A tryptophan on a loop marked one side of this binding site, near a stretch of strand with backbone available for pairing. The target was a NUDIX domain protein from Chloracidobacterium, and the binder was a miniprotein of 63 residues. Every structure and outcome here was predicted by a model, and none was tested in an experiment.

Our target read: MGIHLQSGWSVSSQGGADLQRYTVSIEFTRQAAQVLQPWDAGYQPTGGDDVQAAVLVPLFFKQGIPHLLLTKRASHLRRHRGEVAFPGGRRDPQDISPVMTALREAQEEIGLPAEQVLVLGLLETFATHTGFRITPVVGVIPYPMEFRLDDRETEALIEVPLPVIARTEAREVRQFIVNHRLRNVYFFHHADRDPIWGASGYIVQQFLDVVYPLVIADLAGEAVF

The starting binder read: MSRRRSRRGGKMFRVPVELESNGVISPYAIDAENARDLVELVLEDPTVTRLTVYPLEEIEVEE

Predicted structure:
Amino acid sequence: MGIHLQSGWSVSSQGGADLQRYTVSIEFTRQAAQVLQPWDAGYQPTGGDDVQAAVLVPLFFKQGIPHLLLTKRASHLRRHRGEVAFPGGRRDPQDISPVMTALREAQEEIGLPAEQVLVLGLLETFATHTGFRITPVVGVIPYPMEFRLDDRETEALIEVPLPVIARTEAREVRQFIVNHRLRNVYFFHHADRDPIWGASGYIVQQFLDVVYPLVIADLAGEAVF
Amino acid sequence: MSRRRSRRGGKMFRVPVELESNGVISPYAIDAENARDLVELVLEDPTVTRLTVYPLEEIEVEE
């Protein structure tokens, strides 16, 4: 408890509208922590050969409208070529938590400084049919922001407005036989872009169920004042 | 002995913020290792309701 608030700093230099920033209510942050797994949770041991991985689910506000940031993976990759996915990757030996993995990978892939991410918590870890166990890490990032893409892995950034993909019409559910089991696969359609599906579609659905209602409630509370 | 939220010994940042407390928005600078630690420090004051975070400046620790 050694840090004190320091007064007297001015934000007048360039005008607040031009600076990268984010605004959060304390109540939203507290509520998010109650519905998400703790941000500092460590990796759990796997019961098999699954590869542990984490992704960042970056929430930002563009002109007051909540968005998620995704990437389009580079077309020359052997796996997941051209896929629309959250930034992230495999656990490295030094990563003691999913947050460490997600932030390290996001910084490498898109140049997002880890210290600027407000980590809210974790969505439920899930296994993919491709042998991964993925932990989604939910975080608020500043806007506007300039990113530096690692073009060996990332072709482009995709800004996805949440009100668009939250509409019933944007979601398509298809059934596939995966590993001899019938599974629902979510496809989220946004503009004329490739759909968000597979692991990324599953994460979007979890975000819309768990976190997005809190985002909407927070925005409505701001309007009441 | 004071303890910070994080014991990683990493970089410290001076973070320009605006805090809303009791309906009043005031500018501050808060020293923190990251955005999560910043929010946890702000949570120690129960009168704060909103936080706006601006670009961080890295600072030298323990002058």

Let's get our bearings. The binder's third strand lay alongside the target, with T49, L51 and V53 making backbone hydrogen bonds to target I26, V24 and Y22. The binder's helix rested against target L118 and that tryptophan, W39, while its first two strands met the target's N-terminal stretch. Each step was made on the running best and compared with it.

We began with T52M, on the third strand, where the threonine leaned on target R21 and hydrogen-bonded to target T23. The variant was predicted to bind far more weakly, and the start stayed in place. The model could not settle on a reliable complex. Methionine lacks both the hydroxyl and the strand-favoring branch of threonine, and either loss may have mattered.

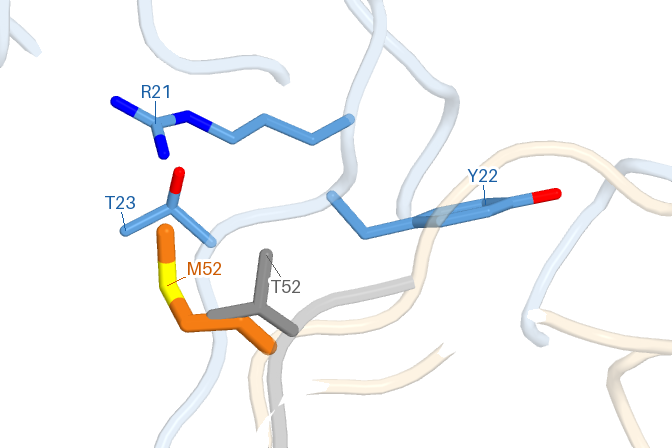
T52M beside target R21, Y22 and T23, with the old side chain gray, the new one orange and target residues blue. Only one of the repeated predictions is pictured each time, with dashes for its possible hydrogen bonds; the text counts only contacts that most of the models share.

Next came D31E, on the second strand, where the aspartate hydrogen-bonded to target Q6. It scored about level with the start and was set aside. The longer glutamate only grazed Q6, and binder E40 lost its hydrogen bond to target W39, which suggested that neither bond carried much weight.

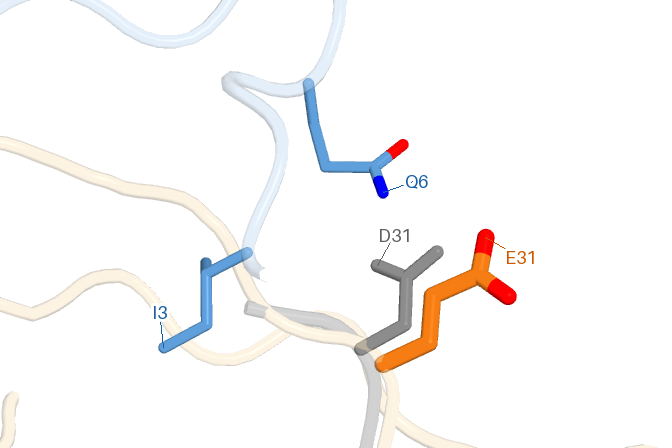
D31E with target I3 and Q6.

On the same strand, Y28N replaced a tyrosine that lay against target Q6. This design was predicted to bind better and became the running best. The asparagine just brushed target W9, and the bond from binder E40 to target W39 disappeared here too. The contacts did not explain the gain.

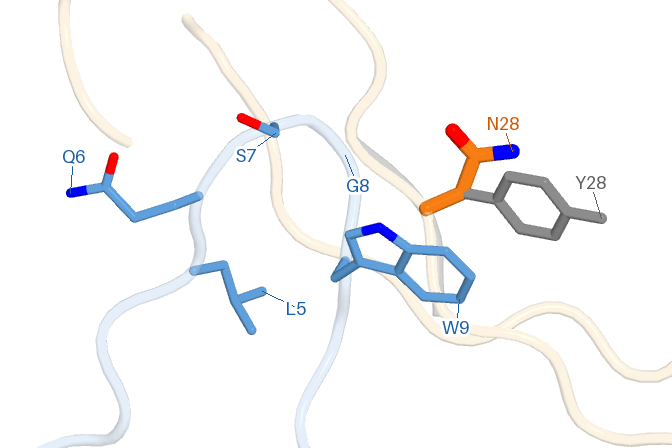
Y28N along target residues L5 to W9.

The following step paired V15Y with L43A. The valine, on the first strand, had no lasting contact with the target, while the leucine, on the helix, rested on target I26. The pair was predicted to bind far more tightly, and both swaps were carried forward.

Binder Y15 now hydrogen-bonded to the backbone of target E115, and A43 hardly reached I26. The binder also shifted, so that its R36 bonded to the backbone of target L120 and its V39 met target T29. In exchange, binder N34 and A35 let go of target E115, and L56 left target Q116. A new polar anchor and a smaller helix residue may have allowed a better seating, but neither swap was tested alone.

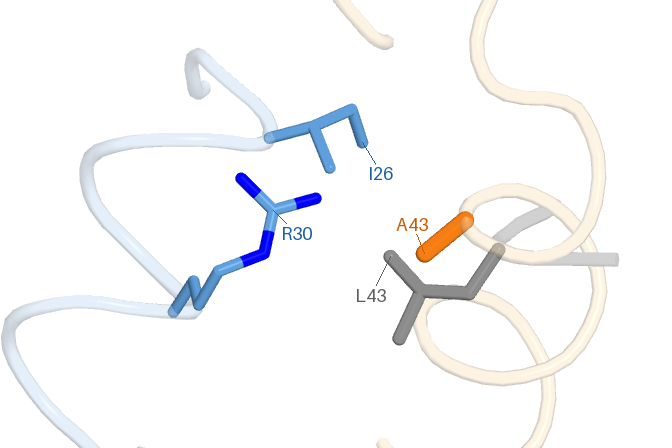
L43A with target I26 and R30.

Then came F13Y, on the first strand, where the phenylalanine sat against target E115. Predicted binding was essentially unchanged, so F13 stayed. The tyrosine made the same contact, and its hydroxyl apparently added nothing useful.

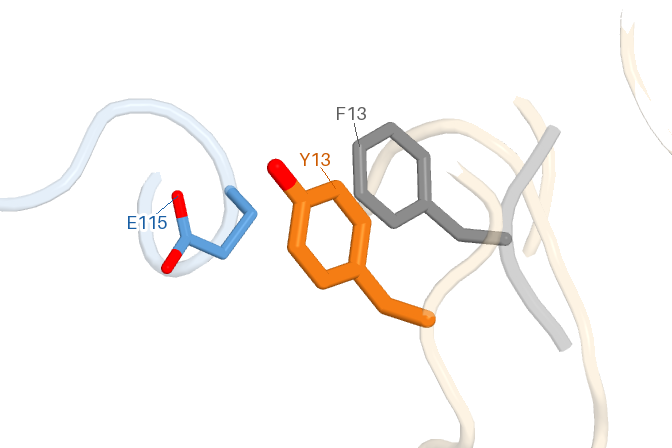
F13Y next to target E115.

F13R replaced that same ring beside target E115 with a positive charge. It scored about even with the running best and was not kept. The arginine lay against the glutamate without forming a salt bridge, a reminder that neighboring opposite charges need not pair.

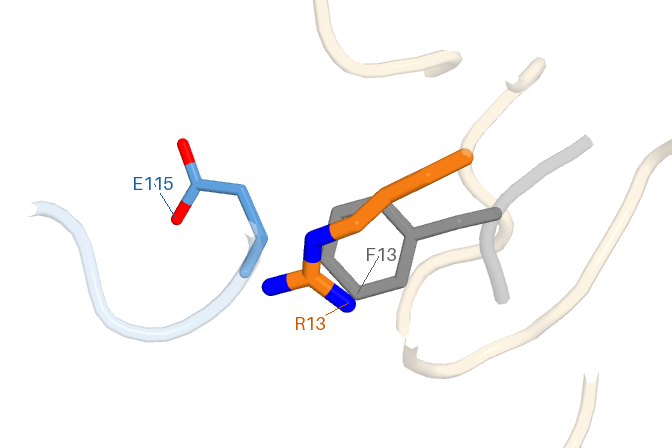
F13R next to target E115.

On the helix, A35W enlarged an alanine that nestled against target L118. By the model, this variant was far less likely to bind, and it was dropped. No dependable arrangement of the two proteins emerged. The likely reading was that an indole could not fit where the helix came so close to the target.

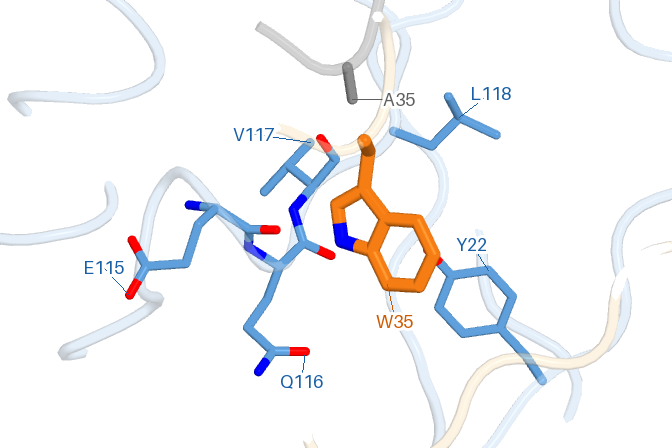
A35W among target Y22 and E115 to L118.

Another step combined N34I, in the loop before the helix, with V42F, within it. The asparagine had only skimmed target W39, and the valine had only skimmed target I26. The variant scored far below the running best and was discarded. The model could not place it with confidence. Losing an asparagine that might cap the helix, or crowding I26 with a ring, could have been responsible, but the two effects could not be separated.

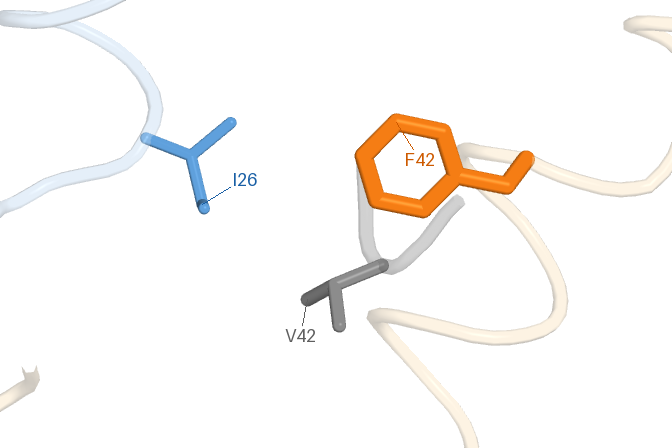
V42F near target I26, with the variant laid onto the earlier design's pose.

Back on the third strand, Y54I replaced a tyrosine lying across target L19 and R21. The design was predicted to bind about equally well, and Y54 was retained. Isoleucine made only glancing contact with target Q20 and R21, so the ring's packing seemed dispensable.

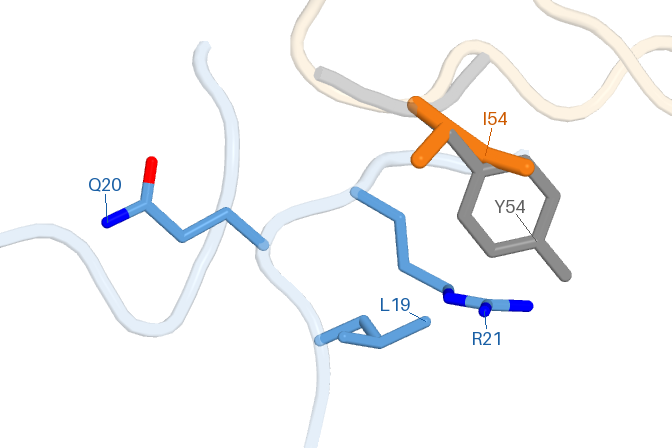
Y54I with target L19, Q20 and R21.

F13E put a negative charge where the phenylalanine met target E115. The prediction hardly moved, and the running best stood. The new glutamate scarcely reached E115, binder Y54 picked up target W9, and binder R36 lost its bonds to the backbone of target V119 and L120. With aromatic, positive and negative side chains all faring alike, position 13 appeared to contribute little.

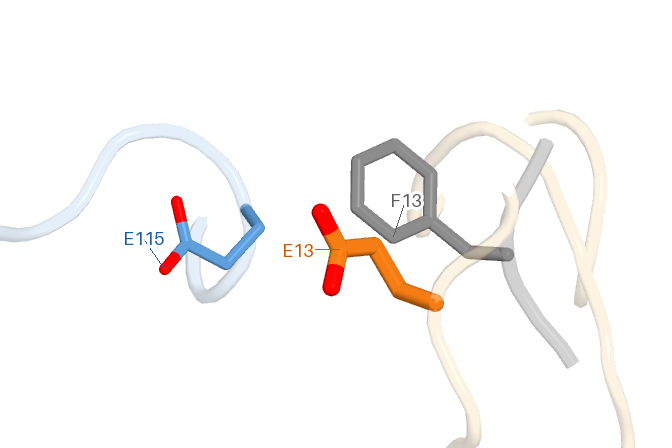
F13E next to target E115.

With A35R, we returned to the alanine against target L118. This design was predicted to bind far worse, so alanine stayed. Yet the arginine made plenty of contacts: it touched target Y22, Q116, V117 and L118, and hydrogen-bonded to Y22 and the backbone of E115. Meanwhile, binder F13 and Y15 lost hold of E115, and R36 lost its bond to target L120. Taken with the tryptophan result, this suggested that a large side chain here disturbed the surrounding interface, whatever contacts it made itself.

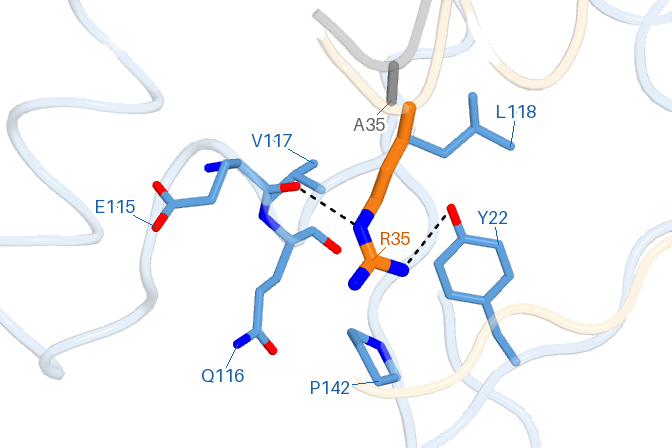
A35R among target Y22, E115 to L118, and P142.

In the loop after the third strand, L56P replaced a leucine that touched target E115. The variant was predicted to bind more tightly and took over as the running best. Proline kept that contact, and its neighbor P55 gained one with target Q116. Because proline restricts the backbone, it may have held the loop in a shape that suited the target.

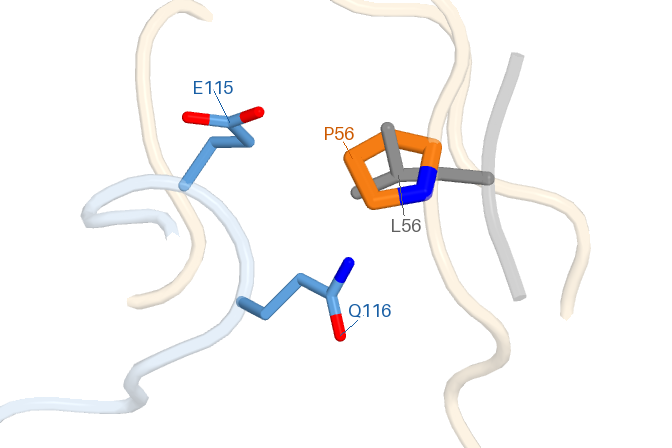
L56P with target E115 and Q116.

R36Y and T52W then came together. The arginine had rested on target W39 and L118 and bonded to the backbone of V119 and L120, while the threonine had touched target R21 and bonded to T23. The pair was predicted to bind more weakly and was not kept.

Binder Y36 retained only W39, and W52 lay on R21 and T23 without the hydrogen bond. Binder P55 also left target Q116. New salt bridges, from binder E18 to target R21 and from binder R50 to target D218, did not compensate, nor did a backbone bond from binder L51 to T23. The lost hydrogen bonds were a plausible cause, though neither swap could be singled out.

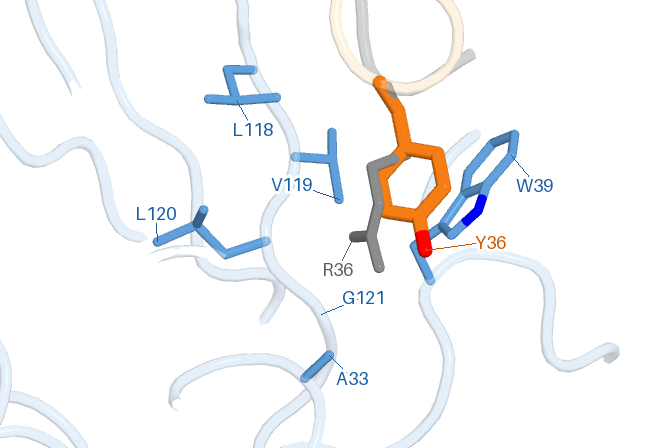
R36Y with target A33, W39 and L118 to G121.

I25V trimmed a second-strand residue that had no persistent contact with the target. It scored on a par with the running best, and I25 remained. Valine found no regular partner either, as one would expect away from the interface.

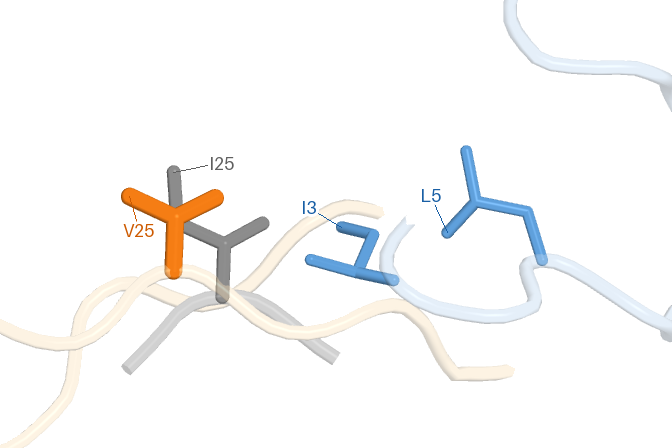
I25V with target I3 and L5.

N34P changed the asparagine before the helix, which lightly touched target W39. The model judged this design less likely to bind, and it was left behind. Proline met target E115, while binder V48 gained target I26 and P56 took over target Q116 from P55. However, binder A35 came off target L118, and R36 lost its bond to target V119. The start of the helix may have needed asparagine to sit properly, an idea also compatible with the earlier pair containing N34I.

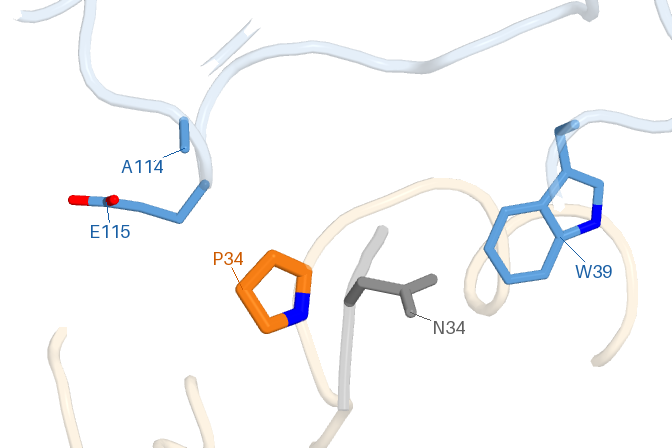
N34P with target W39, A114 and E115.

P55N replaced the loop proline lying against target Q20 and Q116. It was predicted to bind about as tightly as the running best, so proline stayed. Asparagine kept the Q116 contact and hydrogen-bonded to Q20 through both backbone and side chain. Those bonds may simply have offset the rigidity given up.

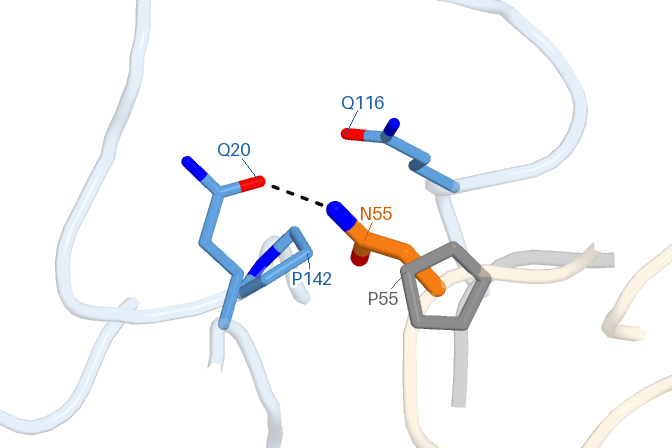
P55N with target Q20, Q116 and P142.

That left the design carrying V15Y, Y28N, L43A and L56P as the overall best. It was predicted to bind far better than the start, with a confidently modelled interface.

Its sequence read: MSRRRSRRGGKMFRYPVELESNGVISPNAIDAENARDLVELVAEDPTVTRLTVYPPEEIEVEE

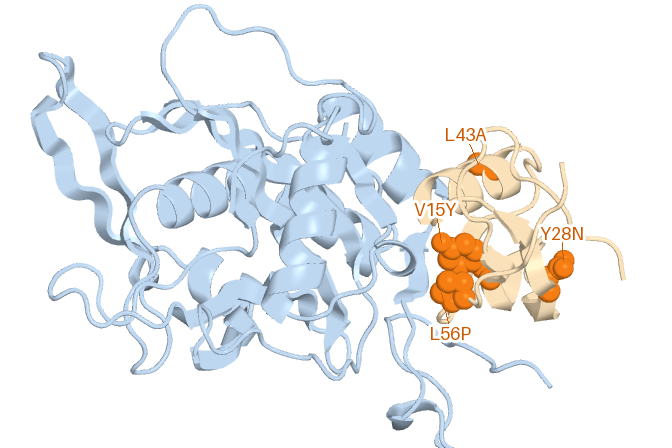
The whole final complex, with the target pale blue, the binder pale orange and the side chains that differ from the start as orange spheres.

So what did this target want? The predictions favored a binder strand pairing with target Y22, V24 and I26 through positions 53, 51 and 49, with a small hydrogen-bonding threonine at 52. On the binder's helix, they favored a tiny alanine at 35 against target L118, beside an arginine at 36 that reached target W39 and the nearby backbone, and a compact, nonpolar valine at 39. They also favored tyrosine at 15 together with alanine at 43, proline at 56 and, for reasons unexplained, asparagine at 28.

Binder positions 13, 25, 31, 54 and 55 tolerated the swaps tried. What the predictions argued against was bulk at 35, methionine at 52, proline at 34, and the pairs N34I with V42F and R36Y with T52W. Above all, they favored keeping the strand and helix well seated over adding contacts that disturbed them.